User: What surface does my minibinder cover on its target, a DUF721 domain-containing protein from Bacteroidota?

Target: MSKYDEKTLKEALLEMVNQFRLKQGISEARIKAAWSTMMGPSIAQHTTQVRVIRRKLYLLIDSPSLRQELFYGREKIRKMLNEDLGEEYLEEVIIR

Starting design: STPKERAIASKEREIIALLKELAGVVRAADGGKSPDSKAFLKAIDGLIYKVNNDHHDDLKELDDVIEILKDTIIVKREELANQ

Here is the predicted structure of the unmutated complex.
């Protein structure tokens, strides 16, 4: 095979990520990193847990008024985060 | 060497360090002895080989690799801590 068929370092790393089923955890880590930047420090301060399980995002919010605001924005949050991930990965956002 | 060449070399060293850290996570969990751990360690060795033997000239792409590796280490630690 020619040199042009070799994978780049990044492509090889992404193949490893896929082969070993690390996608759910990496998506969670990327969402955790993006959450405070995307929503701001006030929302991040009140977010006590961020978990991704079976393509559902679970957000634990310790402010009742903020929880209500985020609940009505669930679909917008899902779309923004899927755009950041570069794919339609999240099926649902659950505010708790 | 040029500033860009020094930056590339620095990122290559960081990537190697992250790959070794990832391998260490696996070895700390079960000594690297299960079939899944052996396959994972072999994949890491392949990545180390590519860092050392491929030509790299795209700082953004190396930064992407660094970020993905940092996330992978976090995820692998959590996975192995839970079972």
């Amino acid at each position: 095979m020619s040199k042009y068929d070799e994978k780049t370092l990044k492509e090889a790393l992404l193949e490893m990520v896929n082969q070993f089923r690390l996608k759910q955890g990496i998506s969670e880590a990327r969402i955790k990193a993006a959450w405070s930047t995307m929503m701001g420090p006030s929302i991040a301060q009140h977010t006590t847990q961020v978990r991704v399980i079976r393509r559902k995002l679970y957000l634990l919010i310790d402010s009742p008024s903020l929880r209500q605001e985020l609940f009505y924005g669930r679909e917008k949050i899902r779309k923004m985060l899927n755009e950041d991930l570069g794919e339609e990965y999240l099926e649902e956002v659950i505010i708790r | 060497s040029t500033p860009k060449e020094r930056a590339i070399a620095s990122k290559e060293r960081e990537i190697i360090a992250l790959l070794k850290e990832l391998a260490g996570v696996v070895r700390a969990a079960d000594g690297g002895k299960s079939p899944d751990s052996k396959a994972f360690l072999k994949a890491i060795d392949g990545l180390i080989y590519k860092v050392n033997n491929d030509h790299h000239d795209d700082l953004k792409e190396l930064d992407d690799v660094i970020e993905i590796l940092k996330d992978t280490i976090i995820v692998k630690r959590e996975e192995l801590a839970n079972q």

Reply: It covers a largely hydrophobic, helical patch near the start of the target sequence. Binder helix 2 lies against target Leu9, Ala12, Leu13, Met16, Phe20 and Leu22, while helix 3 runs from target Lys10 across Leu13 to Ile26. All structures and outcomes here are computed, so experiments could show something different.

User: Does Leu62→Tyr/Asp64→Asn improve or worsen predicted binding?

Reply: It worsens it. Binder Asp64 forms a salt bridge with target Lys10, which neutral asparagine cannot keep, and Leu62 only grazes target Leu9. The variant has no reliable placement, so blaming either lost charge or added bulk is an inference.

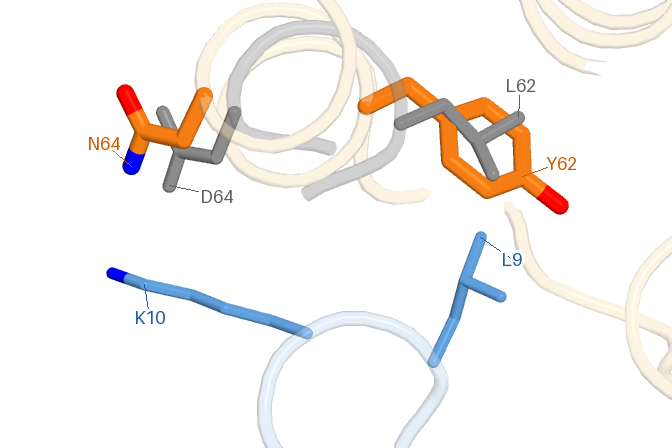
Leu62→Tyr/Asp64→Asn beside target Leu9 and Lys10, with old side chains gray, new ones orange and target residues blue. Dashes in these pictures mark polar contacts in a single prediction; the text counts only contacts that most of the models share.

User: Before I order Leu22→Tyr/Lys50→Ser, is it predicted to hurt binding?

Reply: Yes, predicted binding suffers. Binder Lys50 hydrogen-bonds to the backbone of target Lys7 and lies along Thr8, Leu9 and Ala12, probably beyond serine's reach. Binder Leu22 just brushes target Met16. With the new pose uncertain, either substitution could be responsible.

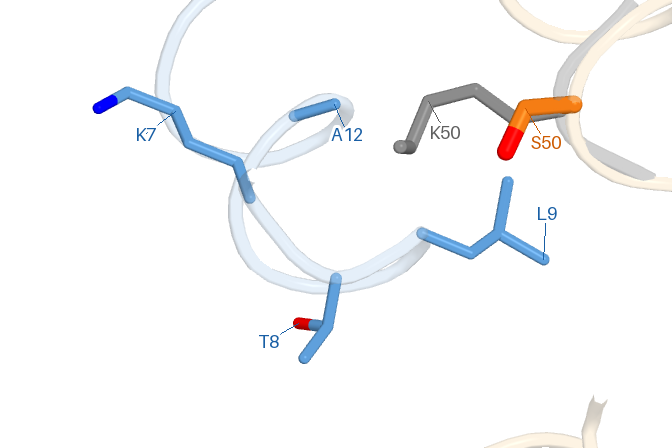
Lys50→Ser overlaid on the earlier pose, near target Lys7, Thr8, Leu9 and Ala12.

User: Would you expect Leu22→Val/Phe40→Arg to loosen the binder's hold?

Reply: Yes, I expect it to loosen. Binder Phe40 nestles among target Met16, Phe20 and Leu22, a greasy cluster that probably suits charged arginine poorly. No dependable pose emerges, and shrinking the binder's own Leu22 may also matter.

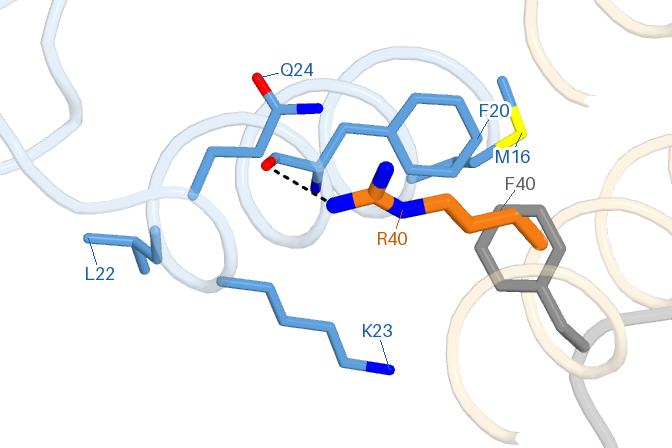
Phe40→Arg with target Met16, Phe20 and Leu22.

User: Does modelled binding get worse or better with Leu22→Phe/Leu47→His?

Reply: Worse, most likely. Binder Leu47 rests on target Ala12, Leu13 and Met16, where polar histidine is plausibly a poor match. The new contacts are uncertain, and the substitution at binder position 22 may share the blame.

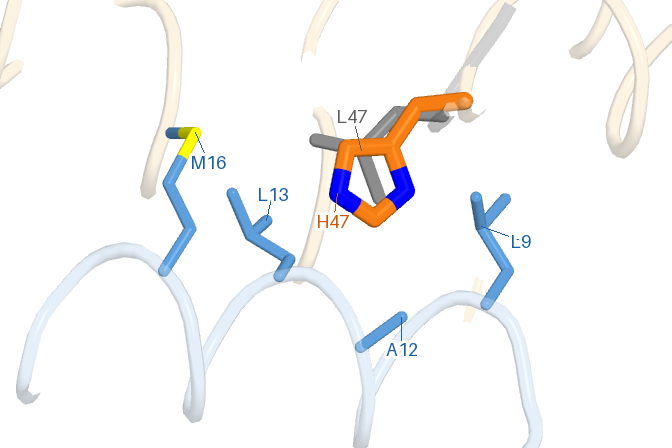
Leu47→His overlaid on the earlier pose, near target Ala12, Leu13 and Met16.

User: Is Asp64→Tyr/Glu78→Ala worth synthesizing for tighter binding?

Reply: Probably not; predicted binding looks unchanged. Binder Tyr64 trades the salt bridge for packing against target Lys10 and Leu14, and Ala78 removes a negative charge near target Glu28. Binder Glu61 loses its hydrogen bond to target Thr8, so gains and losses may cancel.

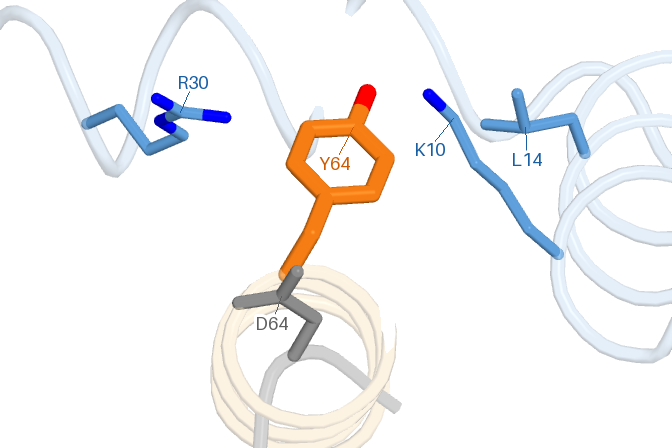
Asp64→Tyr with target Lys10, Leu14 and Arg30.

User: Would Ile15→Asn/Glu78→Pro bind better or worse than the working design?

Reply: Far worse, by prediction, with no trustworthy pose. Binder Ile15 hardly reaches target Leu9, and Glu78, near target Glu28, has just tolerated alanine. The damage may therefore be to the binder's fold: proline disrupts helices, and asparagine could weaken internal packing.

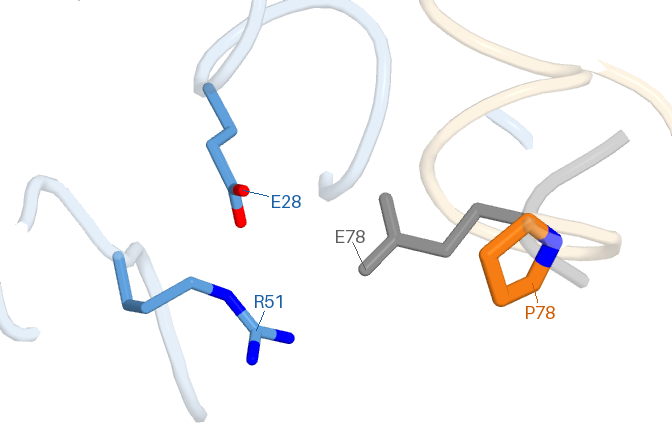
Glu78→Pro overlaid on the earlier pose, near target Glu28 and Arg51.

User: Does His56→Tyr/Asp64→Trp improve or worsen binding?

Reply: Neither; the prediction looks neutral. Binder Tyr56 settles onto target Leu9, which histidine only skims. Binder Trp64 meets target Lys10, Leu14 and Leu85 and hydrogen-bonds to the backbone of Asp84. Losing the salt bridge to target Lys10 and the hydrogen bond to Thr8 may offset this.

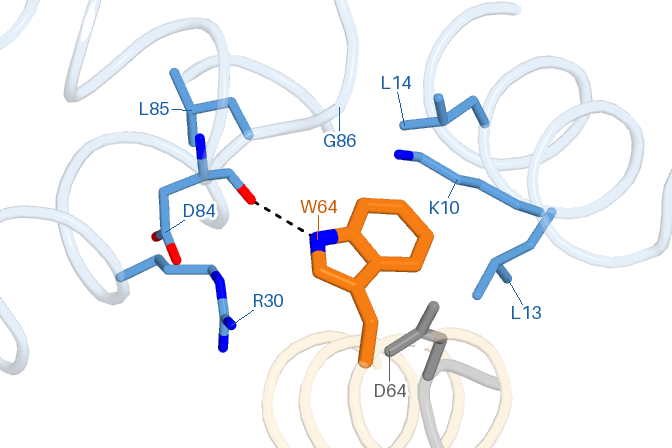
Asp64→Trp with target Lys10, Leu14, Asp84 and Leu85.

User: Before Leu47→His/Val51→Ile goes on the order sheet, does it hurt?

Reply: Yes, computed binding suffers. Binder Leu47 and Val51 together cover target Leu9, Ala12, Leu13 and Met16, and the variant cannot be placed reliably. Histidine at 47 again accompanies a loss, suggesting a nonpolar preference, though neither step isolates it.

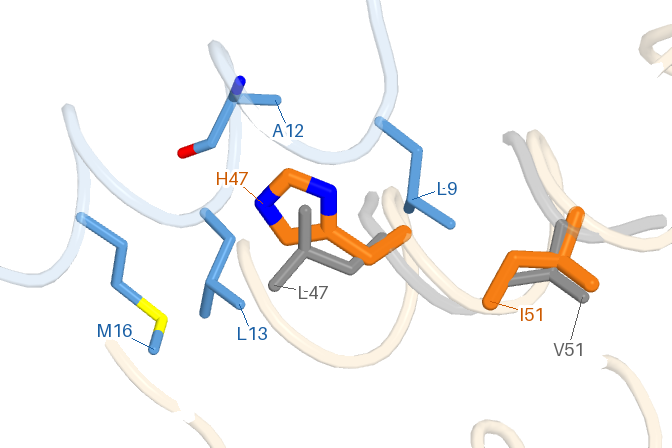
Leu47→His/Val51→Ile overlaid on the earlier pose, near target Leu9, Ala12, Leu13 and Met16.

User: Would you expect Asp45→Asn/Thr72→Ile to loosen the hold?

Reply: No, the predicted hold tightens greatly, and this replaces the starting sequence as the working design. Binder Thr72 only skims target Met16, Val17, Leu22 and Ile26, whereas the larger, nonpolar isoleucine sits against Leu22 and Ile26. Binder position 45 makes no lasting contact either way, so Ile72 is the likelier cause, though it is not tested alone.

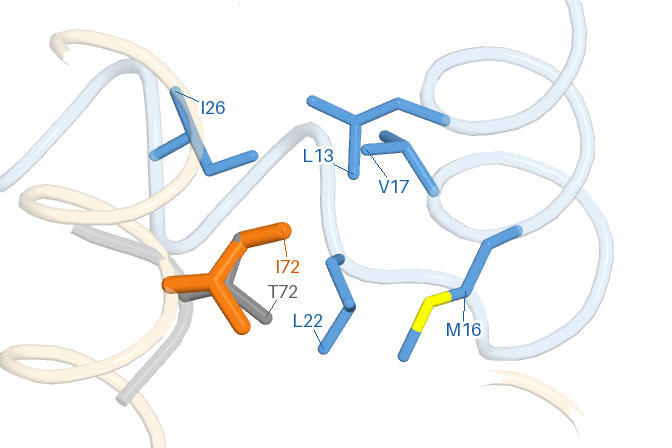
Thr72→Ile with target Met16, Val17, Leu22 and Ile26.

User: Does predicted binding get worse or better with Glu61→Lys/Val75→Met?

Reply: Worse, most likely. Binder Glu61 lies against target Lys10, and lysine nearly loses that contact, perhaps through charge repulsion. At binder position 75, methionine keeps target Gly25 but exchanges Ile26 for Leu22, possibly a poorer fit than compact valine.

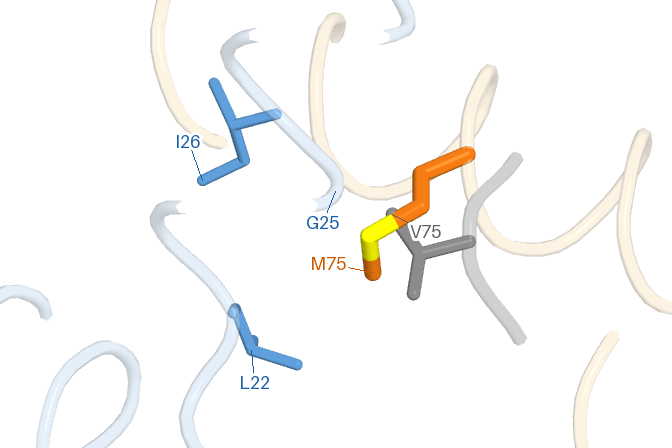
Val75→Met with target Leu22, Gly25 and Ile26.

User: Is Ala39→Val/Leu47→Ala worth making if I want tighter binding?

Reply: No, it is predicted to bind far worse. Binder position 39 still touches target Phe20, but Ala47 gives up leucine's packing against target Ala12 and Leu13. Binder Phe40, Ala43 and Lys50 also shed contacts, suggesting that a gap here unsettles helix 2.

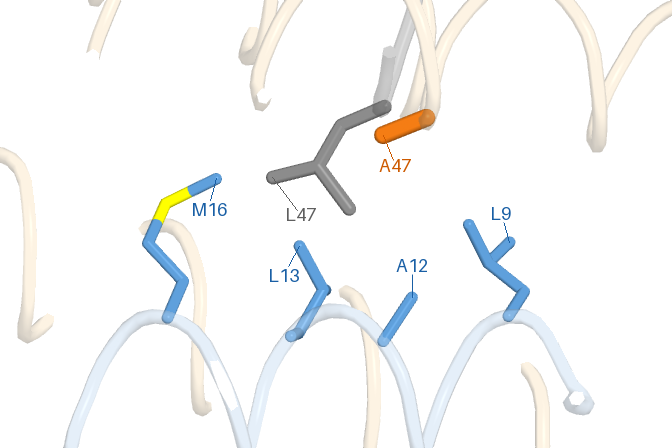
Leu47→Ala with target Leu9, Ala12, Leu13 and Met16.

User: Would Asp36→Glu/Asp71→Tyr bind better or worse than the working design?

Reply: Better, by prediction, and both substitutions are carried forward. In the working design, binder Asp71 touches target Ile26 and forms a salt bridge with Arg30. Tyrosine gives up the bridge but spreads across target Ile26, Ala29 and Arg30, while binder Ile72 gains target Val17. That packing may also outweigh a lost bridge between binder Glu78 and target Lys32. Binder position 36 still only grazes target Phe20.

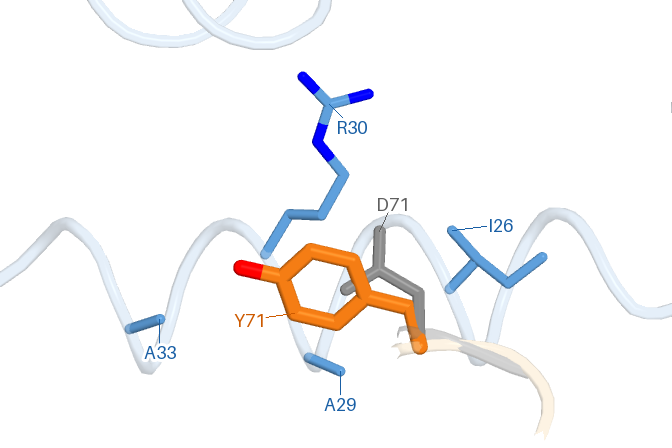
Asp71→Tyr with target Ile26, Ala29, Arg30 and Ala33.

User: Does Ala43→Ser/Glu67→Thr improve or worsen binding?

Reply: Neither; it is modelled as neutral. Binder Ser43 is small enough to keep alanine's contact with target Met16, and Thr67 loses only a glancing touch on target Arg30.

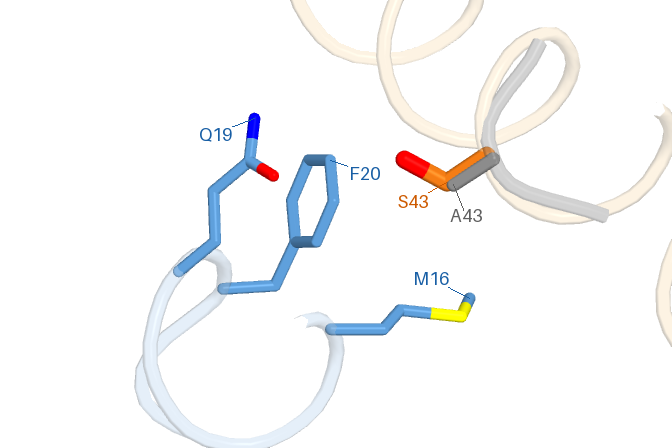
Ala43→Ser with target Met16, Gln19 and Phe20.

User: Before I order Phe40→Tyr/Tyr71→Ile, does it hurt binding?

Reply: Yes, predicted binding suffers badly. Binder Tyr40 keeps target Phe20 but loses Met16 and Leu22, perhaps because its hydroxyl fits poorly in that nonpolar cluster. Binder Ile71 keeps target Ile26 and Arg30 but loses Ala29. The two effects cannot be separated.

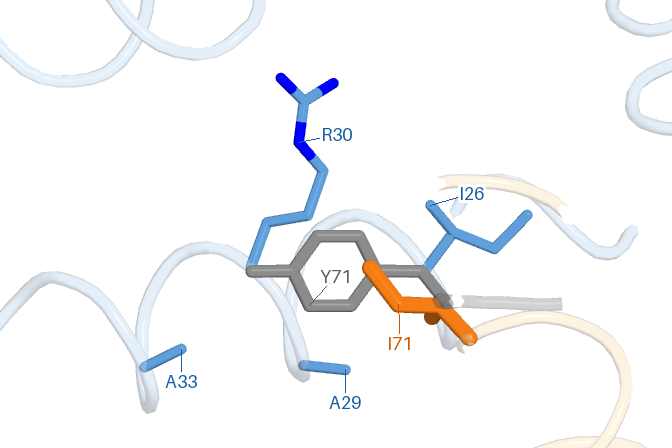
Tyr71→Ile with target Ile26, Ala29, Arg30 and Ala33.

User: Would you expect Tyr71→Phe/Ile74→Ser to loosen the hold?

Reply: Yes, it is expected to loosen sharply. The contacts do not explain this well: binder Phe71 keeps tyrosine's partners and adds target Ala33, while Ser74 loses only a faint touch on target Ala29. Serine might destabilize helix 3 or leave the neighbouring ring unsupported.

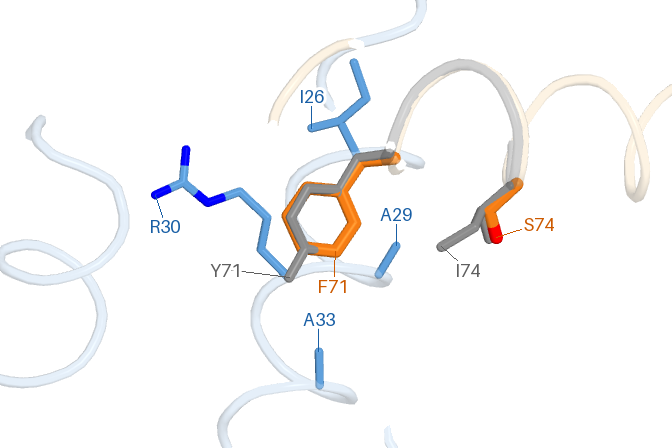
Tyr71→Phe/Ile74→Ser with target Ile26, Ala29, Arg30 and Ala33.

User: Does computed binding get worse or better with Tyr71→Asn/Val75→Met?

Reply: Far worse, most likely. Binder Asn71 retains only target Arg30, and Met75 again shifts from target Ile26 to Leu22. Both positions thus let go of target Ile26, which a new salt bridge from binder Glu67 to target Arg30 apparently cannot make up for.

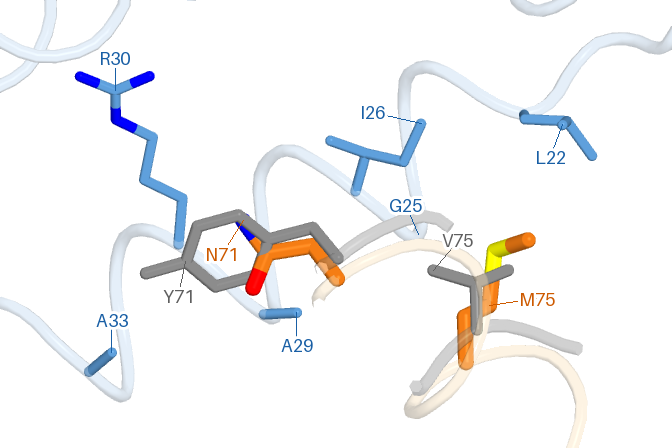
Tyr71→Asn/Val75→Met with target Leu22, Gly25, Ile26, Ala29 and Arg30.

User: Is Ala39→Met/Ala43→Arg worth synthesizing for a tighter hold?

Reply: Probably not; predicted binding looks unchanged. Binder Met39 stays on target Phe20. Binder Arg43 keeps target Met16 and adds a salt bridge to Glu15, plus hydrogen bonds to Gln19 and the Ala12 backbone. These may only repay the cost of stripping water from a flexible side chain and fixing it in place.

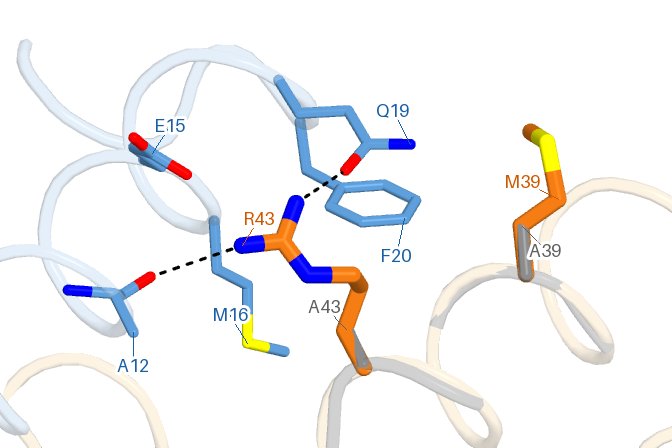
Ala39→Met/Ala43→Arg with target Ala12, Glu15, Met16, Gln19 and Phe20.

User: Would Ala39→Met/Tyr71→Phe bind better or worse than the working design?

Reply: Neither; it is predicted to be about the same. Binder Met39 keeps target Phe20, and Phe71 covers target Ile26, Ala29, Arg30 and now Ala33. Tyrosine's hydroxyl seems dispensable, which points to Ile74→Ser as the likelier problem in the earlier step with Phe71.

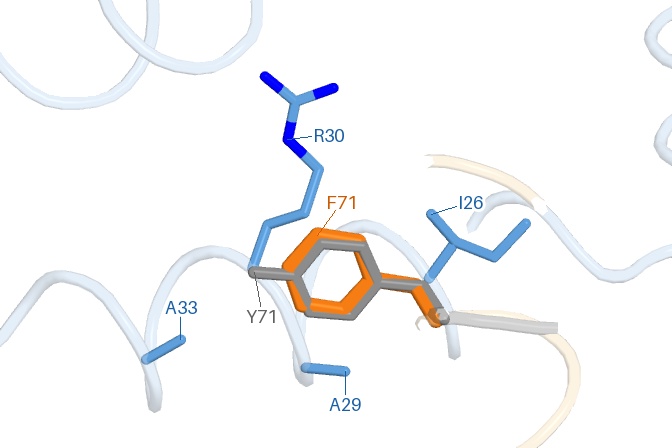
Tyr71→Phe with target Ile26, Ala29, Arg30 and Ala33.

User: Does Ala43→Ser/Glu79→Thr improve or worsen binding?

Reply: Neither; the computed effect is neutral. Binder Ser43 again preserves the contact with target Met16, and Thr79 gives up only a marginal brush with target Leu22.

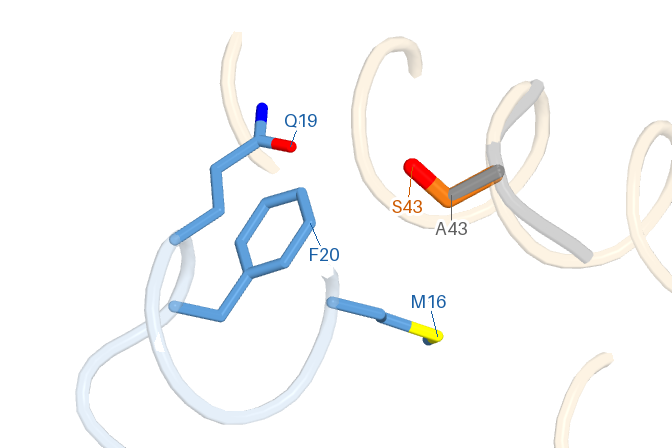
Ala43→Ser beside target Met16, Gln19 and Phe20.

User: Which design comes out best overall?

Reply: The working design carrying Asp36→Glu/Asp45→Asn/Asp71→Tyr/Thr72→Ile. It is predicted to bind far better than the start, and its interface is modelled with confidence.

Final design: STPKERAIASKEREIIALLKELAGVVRAADGGKSPESKAFLKAINGLIYKVNNDHHDDLKELDDVIEILKYIIIVKREELANQ

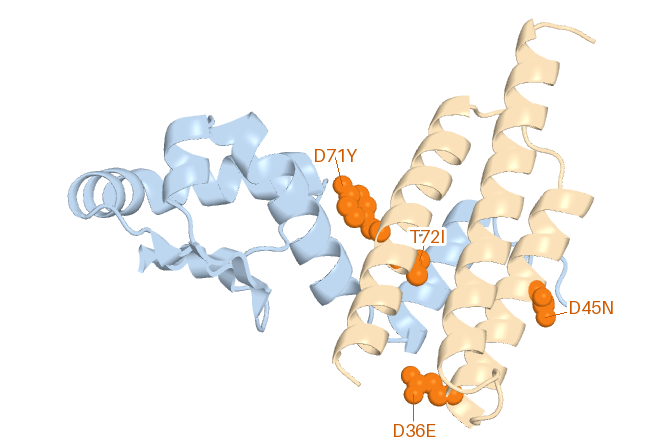
The whole final complex, with the target pale blue, the binder pale orange and the side chains that differ from the start as orange spheres.

User: What does this target want from a binder?

Reply: The predictions favor well-fitted hydrophobic cover, although paired substitutions make each position's role an inference. On binder helix 2, that means phenylalanine at 40 against target Met16, Phe20 and Leu22, and leucine at 47 against target Ala12 and Leu13. On helix 3, they favor surrounding target Ile26 with an aromatic ring at 71, isoleucine at 72 and compact valine at 75.

At the polar edge, they favor keeping binder Lys50 by the backbone of target Lys7 and binder Glu61 beside target Lys10. Binder positions 39, 43 and 64 accept larger side chains, but extra contacts there bring no predicted gain.

The predictions argue against polar or charged replacements at binder positions 40 and 47, shrinking Leu47, removing the ring at 71, and putting proline in helix 3. They also favor leaving binder Ile15, Leu22 and Ile74 alone, since residues that scarcely meet the target may still support those that do.